The target is a collagen triple helix repeat protein from Nocardia, possibly a single domain of it. Collagen-type repeats place a glycine at every third position, a pattern visible early in this chain.

Target sequence: MPTCEPGLYVPIPGPPGPPGLAGPPGPPGPPGSGGEAVIVTGAAGSVLSGHRAVVRRPDGTYLYASCDDPTHLTLPIGITANAALAGDPVQVVMFGEMTDPSWAWTPGPIFLGAAGALTQSVPSDPAVFLAQLAAATAATTLFVHRTPSIALT

The binder is a nanobody, a single antibody domain that reaches its target mainly through three loops, CDR1, CDR2 and CDR3. Residues in both chains are numbered sequentially along the sequence shown.

Starting binder sequence: QVQLQESGGGLVQAGGSLRLSCAKSGRTSIIEATGWFRQAPGKEREFVAAIRSDGSGTNYADSVKGRFTILRDKGMNTAYLQMNSLEPEDTAVYYCAADRSAGGGDRFYDFWGQGTQVTVSS

This is the structural model for those sequences.
């Protein structure tokens, strides 16, 4: 099944970044001053979109987390703040508030779905564990807060 | 995968109305959210409206609240954007987008349509 059909794919949706010779960005957000967010930066292990659940692999790279992969049950999981090509830096919110004006959450828990998805439906077959990753506090706001996962069999 | 096709764009006088449609095909069962975005010439693509697949939530950009309504049909393969009280500033290419997560930013939805032109004349 093709993923990039002519005329149906918009490959570069986001704003132009700064000119291409910008040095490394400073650290993600000012350290500590907001008090609420824990954001880490690592290498994307594959192409990753923003606002997706990711696991940190033992080799230090990030891949999409999935509720149907039992090896992800005990790994750290966070939510990406940006899109990244494989090998590029990705910022991952491990704890704290995220806001996006395009979101339409119902206040309440947000769970890990398949292949990096964030869902408010309780995952079922083929999910092998249940992980709450965040709570939506408003339609456009969630608070990243991983609770202990529950294995499903 | 999922394919999206917009229709319903065109030319309309200020104050008028249009309804855009977004037909979804393929593996539509994986979609948790559908949204509309727009891009005016020389500007960045911006969020317009989103609806959850189960109908439990909607969100609108401030610039369109009260004038635009996002809807879906019971078959869940078509989303609509009803645009009322159109202003020349609403002129843009309108894109349908769909995502496997209920959330997403202005560039992070997984699936995008080709776009349909809406032109509002004074």
């Amino acid at each position: 099944m093709p993923t990039c059909e002519p005329g149906l794919y918009v490959p570069i949706p986001g704003p132009p970044g700064p000119p291409g010779l910008a040095g490394p960005p400073g650290p993600p957000g000012p350290p500590g001053s907001g008090g609420e967010a824990v954001i880490v930066t690592g290498a994307a292990g594959s192409v990753l979109s923003g606002h997706r659940a990711v696991v940190r692999r033992p080799d230090g790279t990030y891949l999409y987390a999935s509720c149907d992969d039992p090896t992800h049950l005990t790994l750290p999981i966070g939510i990406t703040a940006n899109a990244a090509l494989a090998g590029d830096p990705v910022q991952v919110v491990m704890f704290g508030e995220m806001t996006d004006p395009s979101w339409a959450w119902t206040p309440g828990p947000i769970f890990l779905g398949a292949a990096g998805a964030l869902t408010q439906s309780v995952p079922s077959d083929p999910a092998v564990f249940l992980a709450q990753l965040a709570a939506a506090t408003a339609a456009t706001t969630l608070f990243v807060h991983r609770t202990p996962s529950i294995a499903l069999t | 995968q999922v394919q999206l096709q917009e229709s319903g764009g065109g030319l309309v006088q200020a104050g008028g109305s249009l309804r855009l449609s977004c037909a979804k095909s393929g593996r539509t069962s994986i979609i948790e959210a559908t949204g509309w975005f727009r891009q005016a010439p020389g500007k960045e693509r911006e969020f317009v409206a989103a609806i959850r697949s189960d109908g439990s939530g909607t969100n609108y950009a401030d610039s369109v609240k009260g004038r635009f309504t996002i809807l879906r049909d019971k078959g869940m393969n078509t989303a609509y954007l009803q645009m009322n009280s159109l202003e020349p500033e609403d002129t843009a290419v309108y894109y349908c987008a769909a995502d496997r997560s209920a959330g997403g930013g202005d560039r992070f939805y997984d699936f995008w349509g080709q776009g349909t032109q809406v032109t509002v004349s004074s």

The site combines strand residues of the target (H51, R52, A114, A117, L118, T119) with loop residues, notably G50, N82, A83 and the run from D100 to T106. It offers exposed backbone, small side chains, a few aromatic rings and one prominent positive charge, R52. In the starting model, CDR3 does most of the work. The binder's D99 and D110 form salt bridges with the target's R52, S101 and A102 bond to L118, and F108 packs on G50, H51, N82 and A83. From CDR2, N59 bonds to the backbone of P101 and W103, and from CDR1, E32 bonds to T119.

All structures here are computed models, and each verdict on binding comes from a predicted interface, not an experiment. Each design is compared with the current lead, which at first is the starting binder.

## F108W

F108 sits in CDR3. Binding of the binder after F108W is predicted to be on par with that of the current lead, which therefore stays unchanged. The phenylalanine packs on the target's G50, H51, N82 and A83, while its backbone bonds to the target's R52. The tryptophan keeps all of this and adds S49. Elsewhere, F47 loses its packing on P101 and the binder's R52 loses its packing on Q120. A likely reading is that this patch accepts either large aromatic ring.

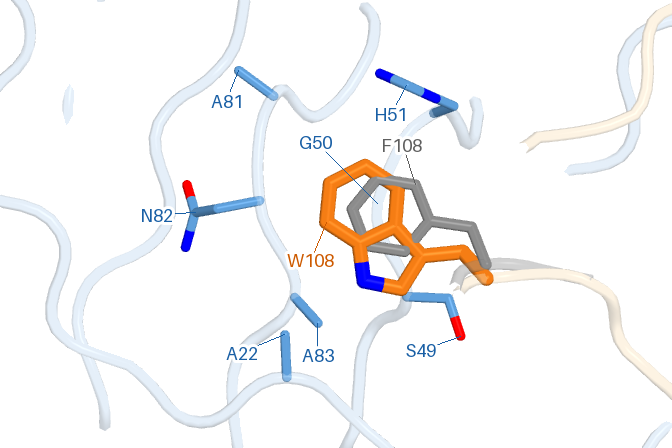
Close-up of F108W, old side chain gray and new one orange, with target residues in blue, including S49, G50, H51, N82 and A83. Here and below, any dashes link polar atoms that lie close in one sampled model; a bond that most other predictions lack is treated as absent in the text.

## N59H

N59 lies in CDR2. The predicted outcome of N59H is a large loss of binding to the target, and the swap is dropped. The asparagine side chain bonds to the backbone of the target's P101 and W103 and packs on A104. With histidine, the model no longer settles on a reliable placement, so no new contacts can be read. Histidine is polar too, but it lacks the amide group and carries a bulkier ring, which may be why it cannot stand in here.

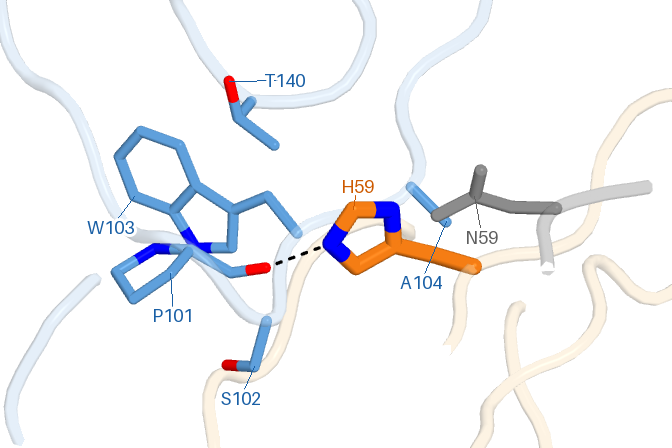
Close-up of N59H beside the target's P101, S102, W103, A104 and T140.

## G57Y

G57 is also in CDR2, and it only grazes the target's A104. G57Y, applied to this binder, is predicted to yield a far looser binder of the target, so the current lead stands. The tyrosine has no dependable position in the model. Glycine has no side chain beyond a hydrogen, and the probable problem is the bulk of a large ring placed so close to the target.

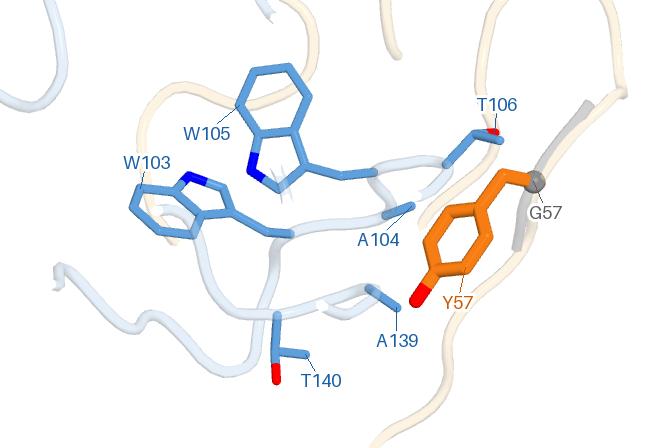
Close-up of G57Y with the target's W103, A104, W105, T106, A139 and T140.

## N59A + F108Y

This design changes CDR2 and CDR3 together. With both swaps in place, the binder is predicted to bind far more weakly than the current lead, and neither is kept. Alanine at 59 cannot make the side-chain bonds that asparagine makes to the backbone of P101 and W103. Tyrosine at 108 keeps an aromatic ring but adds a hydroxyl where phenylalanine packs on G50, H51, N82 and A83. The missing amide is a plausible contributor, but the pair was tried only together and the model gives no trustworthy pose, so the loss cannot be divided between them.

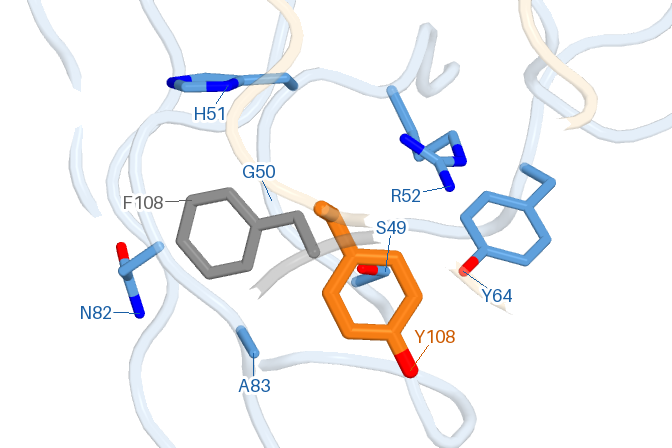
Close-up of F108Y with the target's S49, G50, H51, R52, Y64, N82 and A83.

## S101G

S101 is in CDR3. Binding of the binder after S101G is predicted to be worse than that of the current lead, by a plain margin, and the serine is retained. The serine side chain bonds to the backbone of the target's L118 and packs on that residue. Glycine leaves only slight contact with A117 and L118. The binder also shifts, and the neighbouring A102 loses its backbone bond to L118. The simplest inference is that removing the hydroxyl removes a useful anchor.

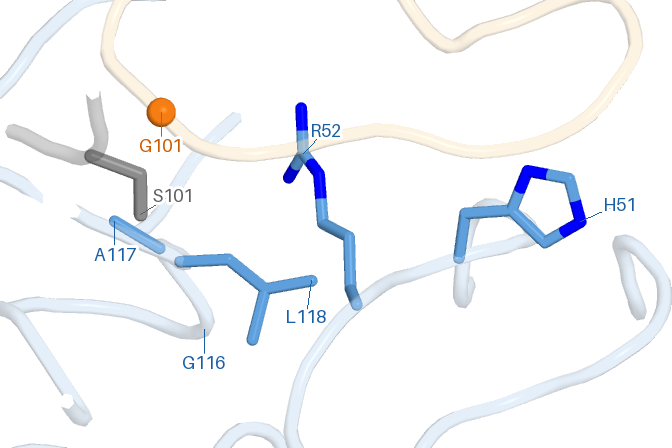
Close-up of S101G with the target's H51, R52, G116, A117 and L118.

## G104Y

G104 is a CDR3 glycine whose backbone bonds to the target's W103. The predicted outcome of G104Y is a large loss of binding to the target, so the glycine remains. No reliable pose emerges with tyrosine, and the fate of the backbone bond is unknown. As at position 57, a large side chain replaces none at all, and crowding is the likely cause.

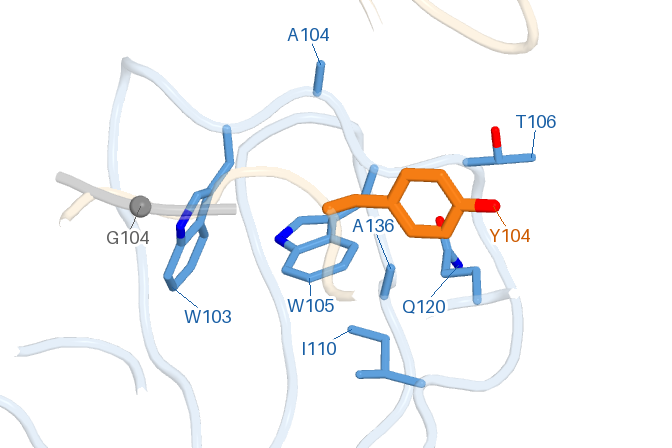
Close-up of G104Y with the target's W103, A104, W105, T106, I110, Q120 and A136.

## G104I + R107M

Both swaps are in CDR3. Applied together to this binder, they are predicted to yield a far looser binder of the target, and they are not carried forward. Before the change, the backbone of G104 bonds to W103, and R107 touches the target's G14 only lightly. Isoleucine adds branched bulk at 104, while methionine removes a positive charge at 107. The bulk may well matter, given the result for tyrosine at the same position, but the effect of R107M cannot be separated out.

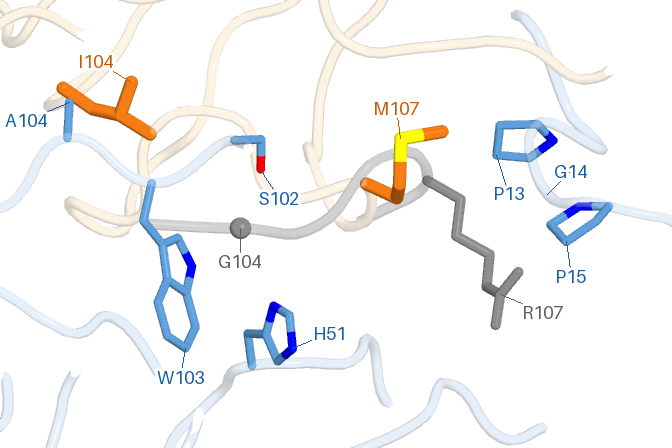
Close-up of G104I and R107M with the target's P13, G14, P15, H51, S102, W103 and A104.

## A50E

A50 is a small CDR2 residue lying lightly against the target's S102 and A104. This binder is predicted to bind far more weakly than the current lead, and alanine is kept. The model finds no settled position for the glutamate. The swap brings both length and a negative charge to a tight spot beside small target residues, and either could plausibly be at fault.

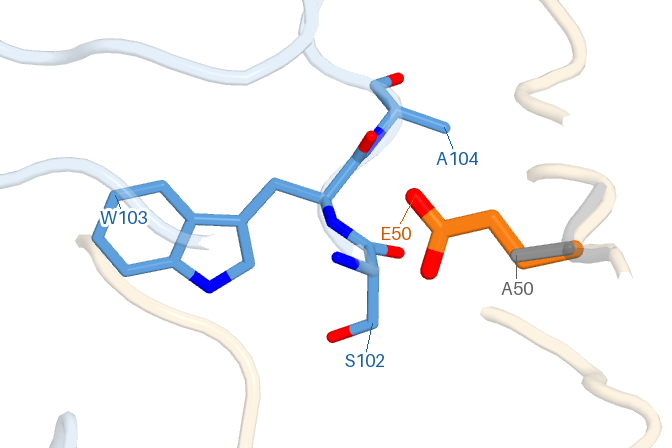
Close-up of A50E with the target's S102, W103 and A104.

## G105P + D106G

These neighbours are in CDR3. Binding of the binder after G105P + D106G is predicted to be far worse than that of the current lead, which is unchanged. The backbone of G105 bonds to the target's H51, and D106 makes slight contact with D100 and S102. No contacts can be trusted in the new model. Proline restricts both the shape and the hydrogen bonding of a backbone, so G105P is a reasonable suspect, although this design alone cannot assign the loss.

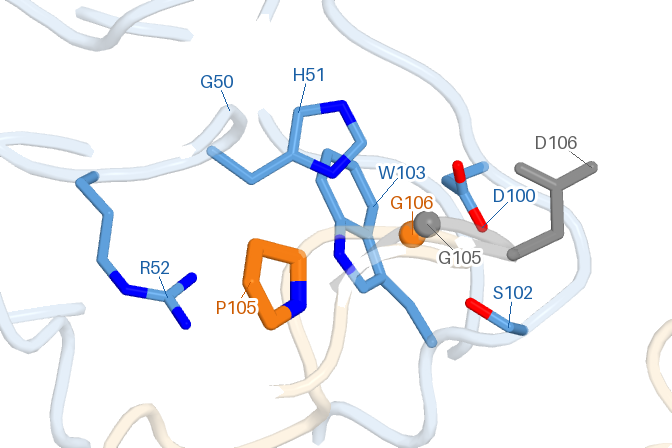
Close-up of G105P and D106G with the target's G50, H51, R52, D100, S102 and W103.

## S101D + Y109W

Here the CDR3 serine becomes an acid, and the nearby tyrosine, which lightly touches the target's R52 and S102, becomes tryptophan. The predicted outcome of S101D + Y109W is a large loss of binding to the target, and both swaps are discarded. The serine's bond to the backbone of L118 and its packing there can no longer be seen in a dependable pose. A charged group against L118 is an unpromising exchange, but the share due to Y109W is unknown.

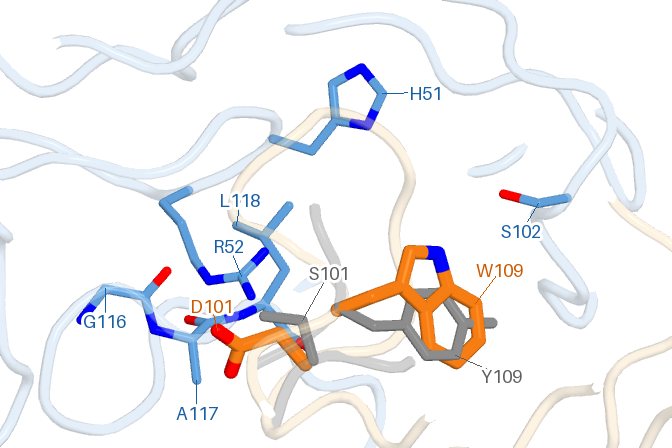
Close-up of S101D and Y109W with the target's H51, R52, S102, G116, A117 and L118.

## R107L + F108W

F108W returns, now paired with a change at the adjacent CDR3 arginine. R107L + F108W, applied to this binder, is predicted to yield a far looser binder of the target, and the lead keeps both original residues. Since F108W alone made no real difference, suspicion falls on R107L or on the combination. R107 only brushes G14 in the lead, so its contacts do not explain so large a drop. Loss of its positive charge is one possibility.

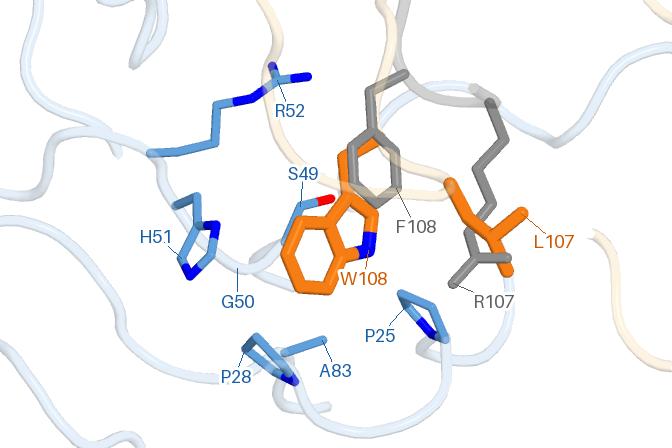
Close-up of R107L and F108W with the target's P25, P28, S49, G50, H51, R52 and A83.

## S101T

Threonine keeps the hydroxyl of serine and adds one methyl group. This binder is nevertheless predicted to bind more weakly than the current lead, by a plain margin, so S101 stays. The serine bonds to the backbone of L118 and packs on it, whereas the threonine has no reliably modelled contacts. Because glycine also did worse here, the position appears to want the hydroxyl without extra bulk.

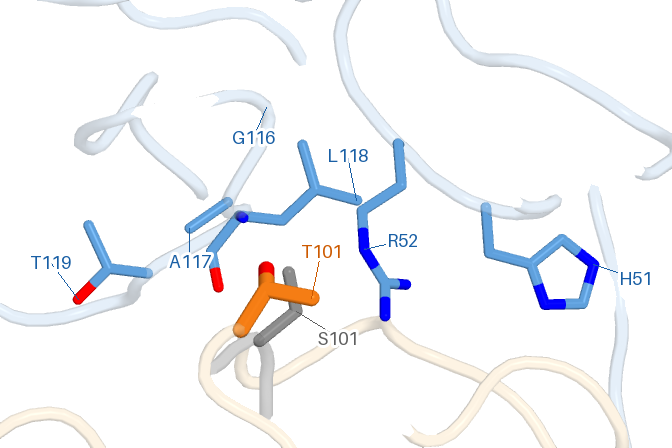
Close-up of S101T with the target's H51, R52, G116, A117, L118 and T119.

## S29Y

S29 is in CDR1 and has no steady contact with the target. Binding of the binder after S29Y is predicted to be better than that of the current lead, and S29Y is carried forward as part of a new lead. The tyrosine gains no steady contact of its own in this comparison. Instead the whole pose shifts: I30 now packs on the target's T3, the backbone of G103 bonds to H51, and R100 moves away from the like-charged R52 of the target. In exchange, R100 loses its bond to the backbone of A115 and S101 its packing on L118. These mixed changes do not clearly explain the gain.

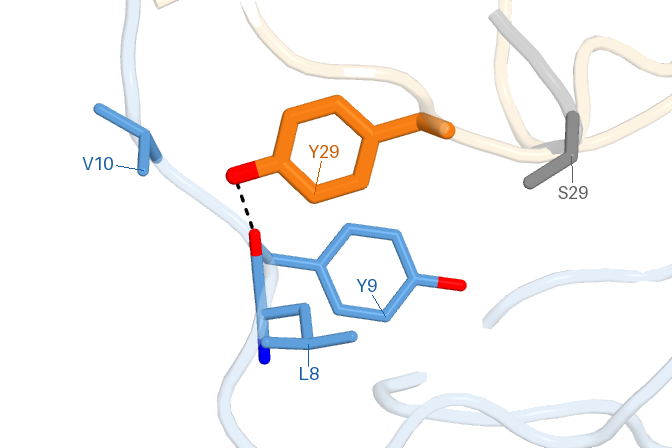
Close-up of S29Y with the target's L8, Y9 and V10.

## E32H + R107Q

This design alters CDR1 and CDR3 in the new lead. The predicted outcome of E32H + R107Q is a large loss of binding to the target, and the lead keeps E32 and R107. E32 bonds to the target's T119 and packs on it, while R107 has no steady contact. Neither replacement is placed with confidence. Losing the E32 contact may contribute, as may losing the arginine's charge, but nothing here separates the two.

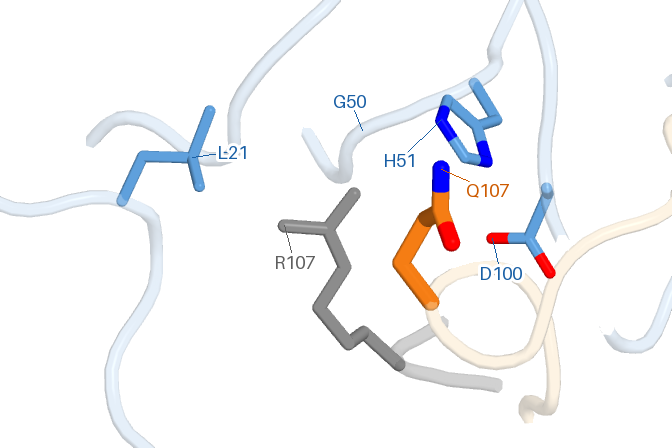
Close-up of R107Q with the target's L21, G50, H51 and D100.

## N59Y + G104N

Two positions seen before change together. N59Y + G104N, applied to this binder, is predicted to yield a far looser binder of the target, and the lead is untouched. N59 still bonds to the backbone of P101 and W103, and the backbone of G104 now bonds to H51. Tyrosine lacks the amide of asparagine, and asparagine at 104 adds a side chain where there was none. Both changes plausibly hurt, but the model shows no dependable contacts with which to weigh them.

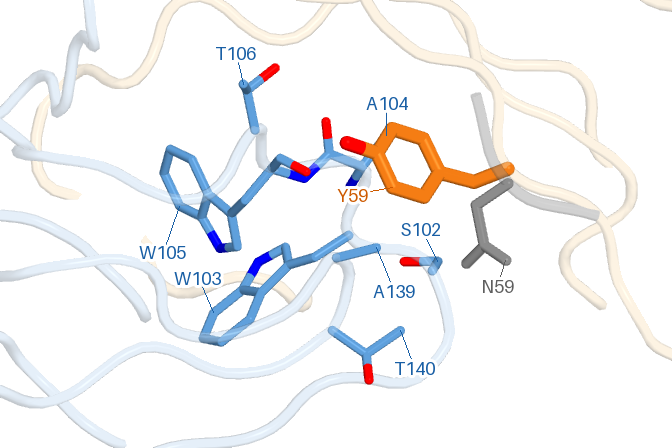
Close-up of N59Y with the target's S102, W103, A104, W105, T106, A139 and T140.

## D106G

D106 now changes without its neighbour G105. This binder is predicted to bind more strongly than the current lead, so D106G joins S29Y in a new lead. In the aspartate version, the backbone at 106 bonds to the target's D100 and S102; with glycine, the bond to S102 remains. The pose shifts, F37 packs on S102, and the binder's R52 bonds to the backbone of A104. R100 returns close to the target's R52, and I30 leaves T3. One possible benefit is the removal of a negative charge near the target's own acidic D100.

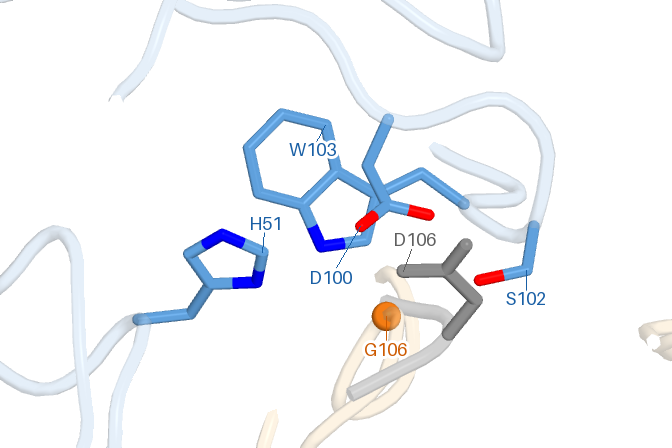
Close-up of D106G with the target's H51, D100, S102 and W103.

## Y29R + S56Q

The CDR1 tyrosine, which packs on the target's Y9 and V10 in the current lead, becomes arginine, while a CDR2 serine becomes glutamine. Binding of the binder after Y29R + S56Q is predicted to be better than that of the current lead, and both swaps are adopted. R29 forms a salt bridge with the target's E5, a natural pairing of opposite charges. Position 56 only skims T106 before and after. The new salt bridge is the more visible change, but the swaps were not tested apart, the pose shifts, and F37 loses its packing on S102.

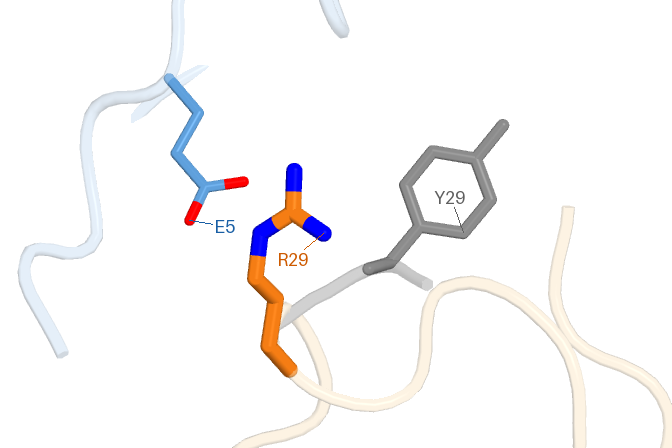
Close-up of Y29R with the target's E5.

## The overall best

The last lead is the best design overall. It differs from the starting binder by S29R, S56Q and D106G, and is predicted to bind far better than that binder.

Final binder sequence: QVQLQESGGGLVQAGGSLRLSCAKSGRTRIIEATGWFRQAPGKEREFVAAIRSDGQGTNYADSVKGRFTILRDKGMNTAYLQMNSLEPEDTAVYYCAADRSAGGGGRFYDFWGQGTQVTVSS

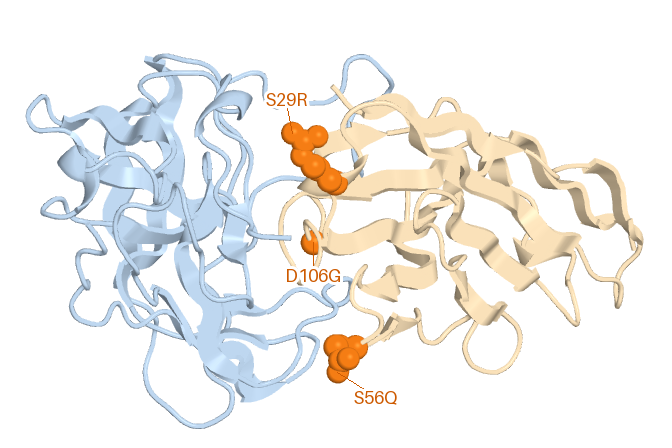
The whole final complex, target in pale blue and binder in pale orange, with the side chains that differ from the start as orange spheres.

## What this target wants from a binder

The predictions favor a CDR3 that lies close to the target and bonds largely through its backbone. Glycine at 104 looks important, since every design that replaced it fared far worse, though only tyrosine was tried there alone. Glycine at 105 is best kept, with proline a likely but unisolated fault. At 106, glycine is favored over aspartate.

Position 101 calls for a small side chain with a hydroxyl: glycine and threonine each did worse alone. Position 108 needs a broad aromatic surface against G50, H51, N82 and A83, and phenylalanine and tryptophan serve equally well. The acids D99 and D110 pair with the target's R52 and were never varied. R107 deserves caution, because each design that lost its charge fell far behind, always alongside another swap. In the final model it forms a salt bridge with the target's D100.

In CDR2, asparagine at 59 is strongly favored for its bonds to the backbone of P101 and W103. Positions 50 and 57 should stay small. In CDR1, the final model places positive charges at 27 and 29 against the target's E5, while E32 bonds to T119.

What to avoid, then, is bulk where the binder has glycine or alanine against the target, and the loss of polar groups that hold the target's backbone.